Researcher: The target is the low molecular weight protein arginine phosphatase of Clostridioides mangenotii: MLNLNILVVCTGNTCRSPMAERLLKEAIKDSGKNIKNYNVYSAGLSTANGMKASGNSIQILKENNIDLSDHNSTELTENLLNKSDLVLTMTRTHKNFLVEALPNCANKVYTFRGFAELGERDISDPFGGDLEIYRNTYNEIKESVDKIVEKI

The starting antibody Fv, numbered sequentially along each chain, is: VH: EVQLVQSGAEVKKPGSSVKVSCKASGGSFKIYFFSWVRQAPGQGLEWMGGIILIMDILNYAQKFQGRVTITADESTSTAYMELSSLRSEDTAVYYCARQLLLPLRSSKDYLSWGQGTLVTVSS VL: NFMLTQPHSVSESPGKTVTISCTRSSGSTGGYLMYWYQQRPGSAPTTVIYRNNRRPSGVPDRFSGSIDSSSNSASLTISGLKTEDEADYYCQSFDNHLYIAVFGGGTKLTVL

Here is the predicted structure of the unmutated complex.
Amino acid sequence: MLNLNILVVCTGNTCRSPMAERLLKEAIKDSGKNIKNYNVYSAGLSTANGMKASGNSIQILKENNIDLSDHNSTELTENLLNKSDLVLTMTRTHKNFLVEALPNCANKVYTFRGFAELGERDISDPFGGDLEIYRNTYNEIKESVDKIVEKI
Amino acid sequence: EVQLVQSGAEVKKPGSSVKVSCKASGGSFKIYFFSWVRQAPGQGLEWMGGIILIMDILNYAQKFQGRVTITADESTSTAYMELSSLRSEDTAVYYCARQLLLPLRSSKDYLSWGQGTLVTVSS
Amino acid sequence: NFMLTQPHSVSESPGKTVTISCTRSSGSTGGYLMYWYQQRPGSAPTTVIYRNNRRPSGVPDRFSGSIDSSSNSASLTISGLKTEDEADYYCQSFDNHLYIAVFGGGTKLTVL
Repeated sequence: MLNLNILVVCTGNTCRSPMAERLLKEAIKDSGKNIKNYNVYSAGLSTANGMKASGNSIQILKENNIDLSDHNSTELTENLLNKSDLVLTMTRTHKNFLVEALPNCANKVYTFRGFAELGERDISDPFGGDLEIYRNTYNEIKESVDKIVEKI
Repeated sequence: EVQLVQSGAEVKKPGSSVKVSCKASGGSFKIYFFSWVRQAPGQGLEWMGGIILIMDILNYAQKFQGRVTITADESTSTAYMELSSLRSEDTAVYYCARQLLLPLRSSKDYLSWGQGTLVTVSS
Repeated sequence: NFMLTQPHSVSESPGKTVTISCTRSSGSTGGYLMYWYQQRPGSAPTTVIYRNNRRPSGVPDRFSGSIDSSSNSASLTISGLKTEDEADYYCQSFDNHLYIAVFGGGTKLTVL
């Protein structure tokens, strides 16, 4: 079986998509699926390589026994998109941007919540918020992750 | 090659308005972040605001809030900046600049500057 | 609200290396992306560095950008200086969450 390459996209790859990447990895492991059949990674639309995850994202995942402190941001590139089999965006505007910029990728790009069949609502942006705002975003991501694992 | 072509120089009286255009060629217009930047004689660059249509984003620098209006027309691939209640200190070269959020194929499509538009405000 | 501070002028001899600093005064916003522009007299600016350390096509590899988070600063380094590098240089921060930009005051580079 070929590995399924799953790319998660947000703006900076420092707040939302690092959490989503790691939560999806954990859920695949916990599901009884063979984790070796999946490659999960994340990238940012407007970022630089090597930026750390936000302190609040690190703290929320730490409370859930996931170490995000070693995360380094990745710039989204056309090559990264092309090698990906499934692209999950935090928001509709991220999806719309990718589809407009690279129409040939349209058939593999979904919103995170949309792929989970939870409607097309965005995963909320916690930027500038306190730990509780980040926890709400975490919960939205976690709910979607559980559904996504059932489909892959 | 991507080019940003701005409207010609203007001479304006204090209290009037000016609207500068920036026509873009190449690439999908609505995926780019268009900024307006001005430079008064002998002075540095000053960001006025920016727009990106596909993300429904429009922001203004605090200094210009209330006097500047930035718009864009996808059908003509043209961005606009209108500055109202002009004063002599608004005399400057006004630039548009186009930023790409996602590098497509190479670095050539990610950023360019217009040639600038001189706006002179004189009584 | 923060400011970007650059030295007013720097000078260096052809063949040598110059570094132009850009220091952020303060702020509480998230990560910043740094850009560097070159402007020759009578011309529109051109981009020499984007997203902290990337070079546009056509910009020589003797131009490099870096970030030093401990000093809250960015730097433009130009090695192997040429007389054609004589220009004004501006740093710009870009907040990739709020889509807001701030320019530094500019640095005049003289190549003697």

Where does it sit?

Modeller: The heavy chain covers a helical patch around target Phe97 and Glu100. The light chain meets target loops at Ser46 to Ala48, Glu75 and Phe127. All structures and binding effects here are computed, not measured.

Researcher: Would heavy-chain p.Ile54His with light-chain p.Arg51His, p.Arg54Asp and p.His97Val compromise the hold?

Modeller: Yes, the predicted hold is far weaker than the start's. No reliable pose emerges, so the cause is uncertain. Heavy-chain Ile54 originally touches target Asn96, Phe97 and Glu100, while light-chain Arg54 pairs with target Glu75, which aspartate might repel.

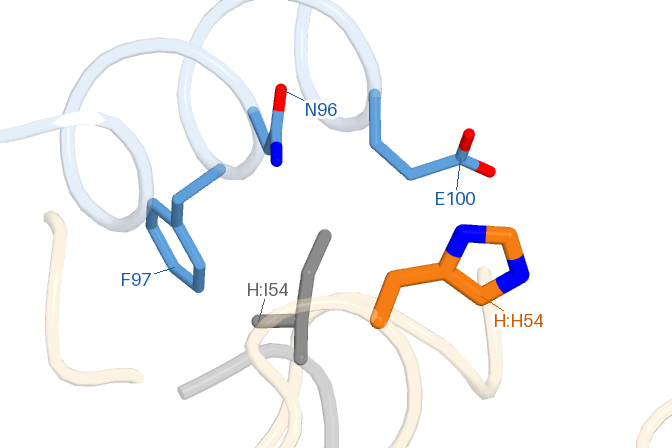
Heavy-chain p.Ile54His is shown by target Asn96, Phe97 and Glu100, with the old side chain gray, the new orange and the target blue. In every panel, a dashed line is a polar contact in that particular model; only those that persist from model to model count as bonds in the text.

Researcher: With heavy-chain p.Leu101Asn and p.Leu102Tyr plus light-chain p.Leu33Asn and p.Arg51Met, would binding suffer?

Modeller: Yes, predicted binding suffers greatly, again without a dependable pose. Both heavy-chain leucines originally lie against target Phe97, and light-chain Leu33 against target Thr47 and Ala48. The replacements may fit those surfaces poorly.

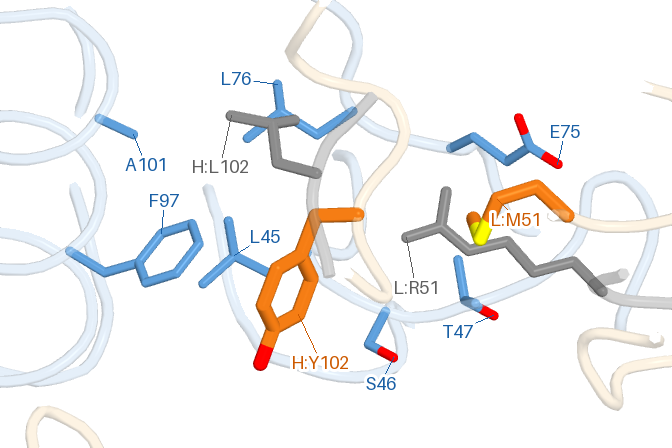
Heavy-chain p.Leu102Tyr and light-chain p.Arg51Met appear near target Leu45, Glu75, Leu76 and Phe97.

Researcher: Does light-chain p.Leu33Trp cost us anything?

Modeller: Yes, modelled binding drops. This CDR-L1 residue shifts from target Thr47 and Ala48 to Ser46 and Thr47, and heavy-chain Met55 loses target Phe97. The bulky ring may displace the binder.

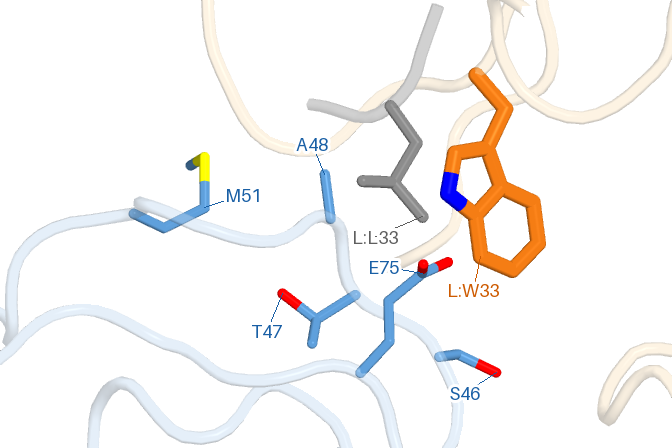
Light-chain p.Leu33Trp appears beside target Ser46, Thr47 and Ala48.

Researcher: How would heavy-chain p.Lys30Arg change engagement?

Modeller: It strengthens predicted engagement and becomes the running best. In CDR-H1, both residues rest against target Glu100 and form a salt bridge with it, so the contacts don't explain the gain. Arginine's broader charged group may pair more favorably.

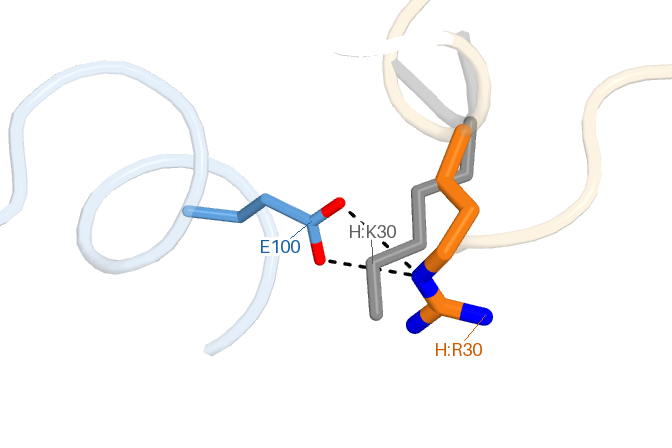
Heavy-chain p.Lys30Arg is shown with target Glu100.

Researcher: Should the variant with heavy-chain p.Ile54Val and p.Asp56Glu bind worse than the running best?

Modeller: No, it is expected to bind better, and both edits carry forward. In CDR-H2, valine keeps target Asn96, Phe97 and Glu100. Aspartate has no lasting partner, whereas the longer glutamate forms a salt bridge with target Arg92 and touches Thr93. That may outweigh heavy-chain Ser28 losing its hydrogen bond to target Glu100, though neither edit is isolated.

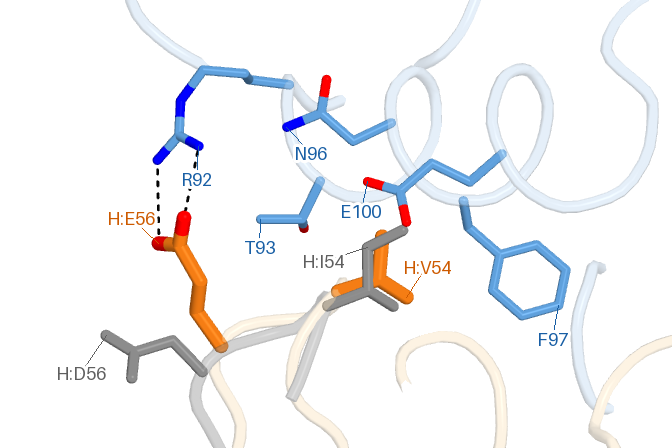
Heavy-chain p.Ile54Val and p.Asp56Glu appear with target Arg92, Thr93, Asn96, Phe97 and Glu100.

Researcher: Would light-chain p.Asn96Phe loosen the hold?

Modeller: Unlikely; the predicted hold stays about the same, so the running best stands. This CDR-L3 residue trades a hydrogen bond to the target Ser46 backbone for wider packing across target Thr11, Gly12, Ser46, Thr47 and Met51. Hydrogen bonds also appear elsewhere, yet the added contacts bring no clear benefit.

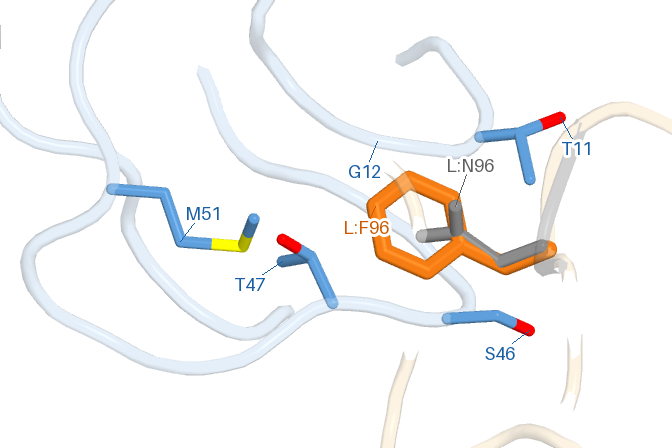
Light-chain p.Asn96Phe is shown among target Thr11, Gly12, Ser46, Thr47 and Met51.

Researcher: If heavy-chain p.Ile31Leu and light-chain p.Arg51Ser, p.Arg54Lys and p.His97Asp were made, would binding suffer?

Modeller: Yes, computed binding suffers badly. Heavy-chain Leu31 and light-chain Lys54 keep their predecessors' contacts, but light-chain Ser51 loses a hydrogen bond to the target Leu45 backbone. Light-chain Asp97 still touches target Phe127 while bringing negative charge close to target Asp125. Both the lost bond and the repulsion may contribute.

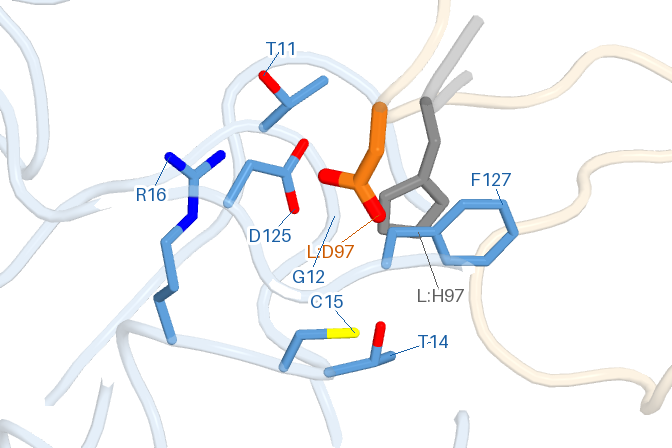
Light-chain p.His97Asp appears near target Thr14, Arg16, Asp125 and Phe127.

Researcher: Do heavy-chain p.Met55Leu, p.Leu102Thr and p.Arg105Lys with light-chain p.Asn96Phe cost us anything?

Modeller: No, predicted binding improves, and all four join the running best. Heavy-chain Leu55 keeps target Thr93 and Phe97 but releases Leu45. Heavy-chain Thr102 swaps target Leu76 for Leu45 and keeps Phe97. Heavy-chain Lys105 hydrogen-bonds to the target Ala101 backbone, replacing a bond to target Glu78, and light-chain Phe96 again packs broadly.

Elsewhere in heavy-chain CDR-H3, Pro103 gains target Glu75, Leu104 gains target Leu76, and Leu101 leaves target Phe97 for a backbone hydrogen bond to target Ser46. The loop may sit better overall, but no single edit earns the credit.

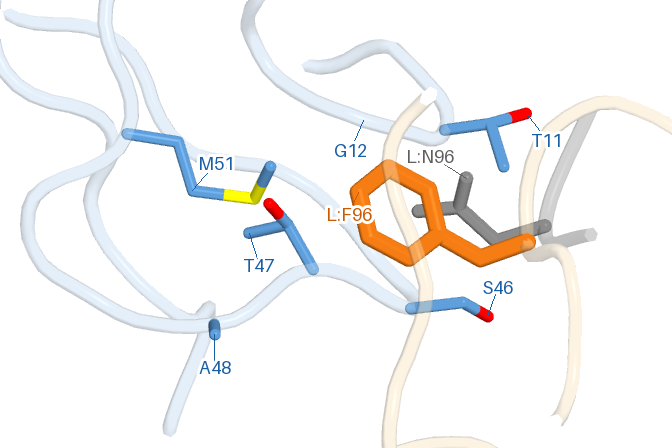
Light-chain p.Asn96Phe is shown with target Gly12, Ser46, Thr47 and Met51.

Researcher: How would heavy-chain p.Arg30Lys, p.Ile31Glu and p.Pro103Leu with light-chain p.His97Gln change engagement?

Modeller: They greatly weaken modelled engagement. Heavy-chain Lys30 loses the salt bridge to target Glu100, while heavy-chain Glu31 gives up target Ala101 and sits near Glu100, probably repelling it. Light-chain Gln97 loses the hydrogen bond to target Thr14 and only grazes Phe127. Heavy-chain Leu103 adds target Thr77, apparently too little to compensate.

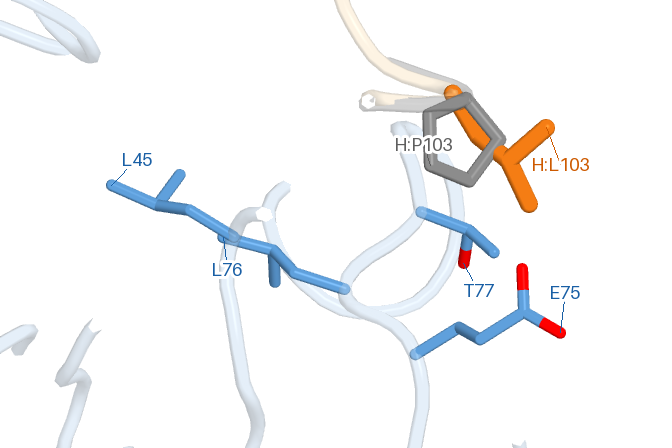
Heavy-chain p.Pro103Leu appears beside target Glu75, Leu76 and Thr77.

Researcher: Should the variant with heavy-chain p.Leu55His and light-chain p.His97Val bind worse than the running best?

Modeller: Yes, it is predicted to bind far worse. Heavy-chain His55 keeps target Phe97 but loses Thr93. Light-chain Val97 keeps target Phe127, but its side chain cannot hydrogen-bond to Thr14. Other contacts with target Thr47, Ala48 and Glu100 also vanish, suggesting that both chains sit less snugly.

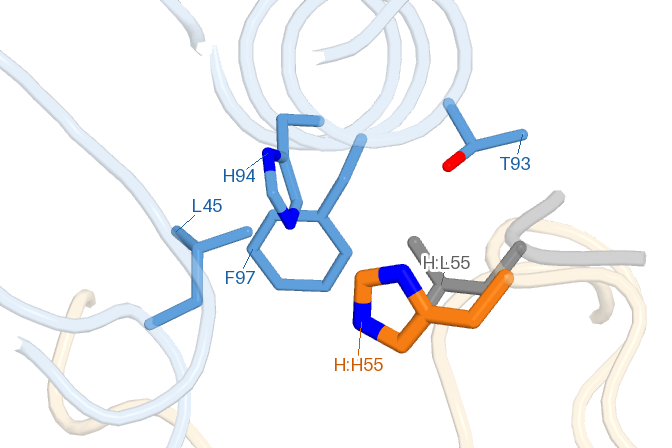
Heavy-chain p.Leu55His is shown with target Leu45, Thr93, His94 and Phe97.

Researcher: Would light-chain p.Asn52Val compromise the hold?

Modeller: Unlikely; the computed hold is about the same, and the edit is not kept. In CDR-L2, asparagine only brushes target Ala48 and valine finds no consistent partner, so little seems to be at stake.

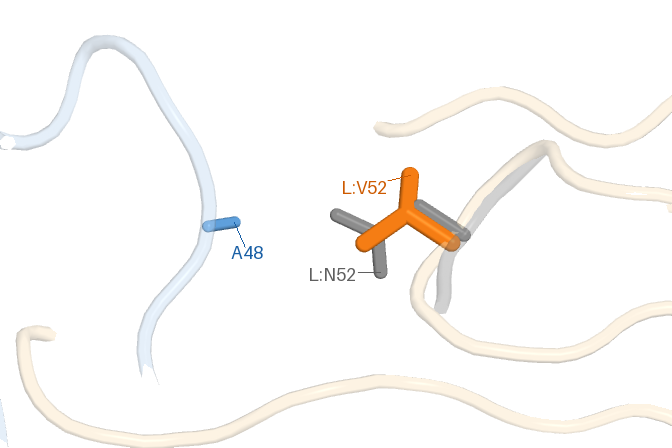
Light-chain p.Asn52Val appears near target Ala48.

Researcher: With heavy-chain p.Lys105Met and light-chain p.Phe96Ser, p.His97Leu and p.Leu98Phe, would binding suffer?

Modeller: Yes, predicted binding suffers. Heavy-chain Met105 touches target Ala101 without the former hydrogen bond. Light-chain Ser96 bonds to the target Ser46 backbone but gives up the wider packing. Light-chain Leu97 and Phe98 stay against target Phe127, though the bond to target Thr14 goes. Nonpolar contact may be a poor substitute for the lost bonds.

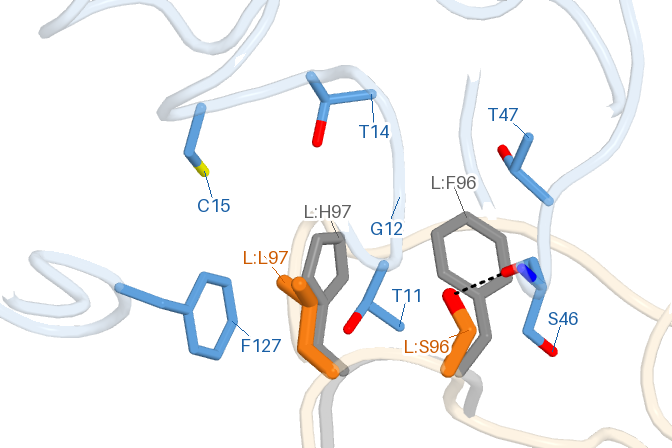
Light-chain p.Phe96Ser and p.His97Leu are shown with target Gly12, Thr14, Ser46 and Phe127.

Researcher: Does light-chain p.Phe96Val cost us anything?

Modeller: No clear cost; modelled binding holds, and the running best keeps phenylalanine. Valine retains only target Ser46, losing Gly12, Thr47 and Met51. Heavy-chain Leu101 loses its bond to target Ser46, while heavy-chain Thr102 gains target Leu76. The ring's broad packing seems dispensable.

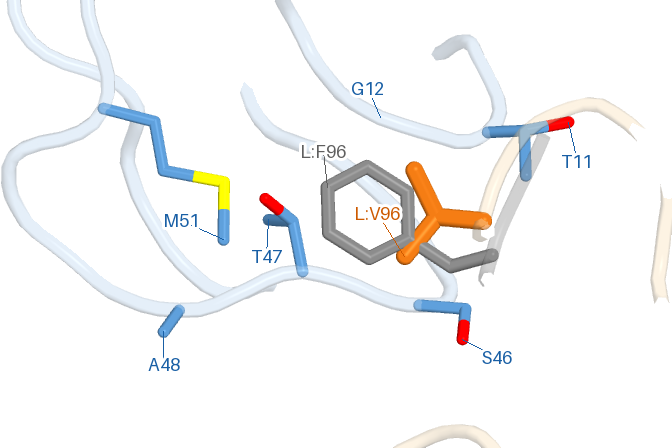
Light-chain p.Phe96Val appears among target Gly12, Ser46, Thr47 and Met51.

Researcher: How would heavy-chain p.Ile31Met, p.Val54Leu and p.Lys105Trp with light-chain p.Asn52Trp change engagement?

Modeller: They sharply weaken predicted engagement. Heavy-chain Met31 keeps its partners, and light-chain Trp52 makes no lasting contact. Heavy-chain Leu54 loses target Asn96 and Glu100, and heavy-chain Trp105 exchanges its hydrogen bond for packing against target Phe97 and Ala101. Heavy-chain Glu56 also loses target Arg92 and Thr93. The added bulk may push CDR-H2 away from the helix.

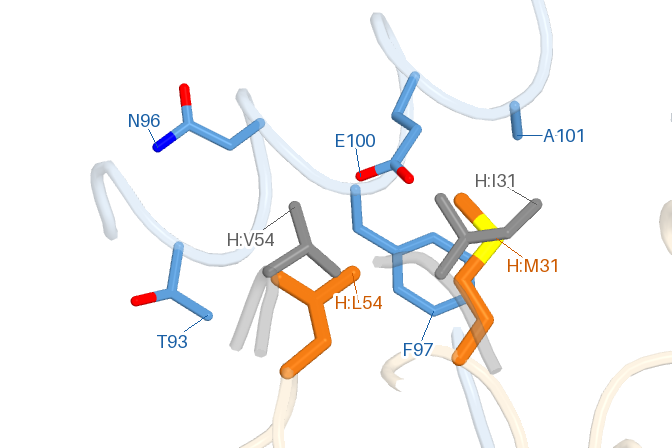
Heavy-chain p.Val54Leu and p.Ile31Met are shown with target Asn96, Phe97, Glu100 and Ala101.

Researcher: Which design is best overall?

Modeller: The one carrying heavy-chain p.Lys30Arg, p.Ile54Val, p.Met55Leu, p.Asp56Glu, p.Leu102Thr and p.Arg105Lys with light-chain p.Asn96Phe, predicted to bind far better than the start.

Its sequence is: VH: EVQLVQSGAEVKKPGSSVKVSCKASGGSFRIYFFSWVRQAPGQGLEWMGGIILVLEILNYAQKFQGRVTITADESTSTAYMELSSLRSEDTAVYYCARQLLTPLKSSKDYLSWGQGTLVTVSS VL: NFMLTQPHSVSESPGKTVTISCTRSSGSTGGYLMYWYQQRPGSAPTTVIYRNNRRPSGVPDRFSGSIDSSSNSASLTISGLKTEDEADYYCQSFDFHLYIAVFGGGTKLTVL

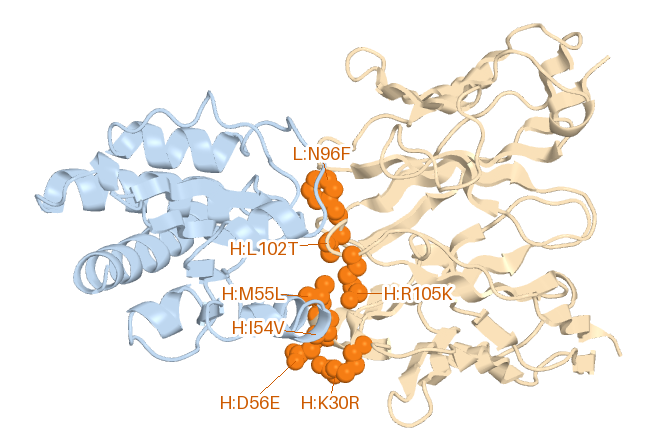
The final complex shows the target in pale blue and the binder in pale orange, with side chains that differ from the start as orange spheres.

Researcher: What does this target want from a binder?

Modeller: The predictions favor modestly sized, mostly nonpolar side chains around target Phe97, at heavy-chain positions 31, 54, 55, 102 and 104. Complementary charges border that patch: heavy-chain Arg30 for target Glu100, heavy-chain Glu56 for target Arg92, and light-chain Arg51 and Arg54 for target Glu75. Only the gain from heavy-chain Arg30 is isolated.

They also favor hydrogen bonds from heavy-chain Lys105 to target Ala101 and from light-chain His97 to target Thr14. Every variant replacing that histidine or light-chain Arg51 fares worse, though always alongside other edits. Light-chain position 96 is more tolerant. The predictions argue against acidic residues beside target Glu100 or Asp125, tryptophan at light-chain position 33, and crowding around target Phe97.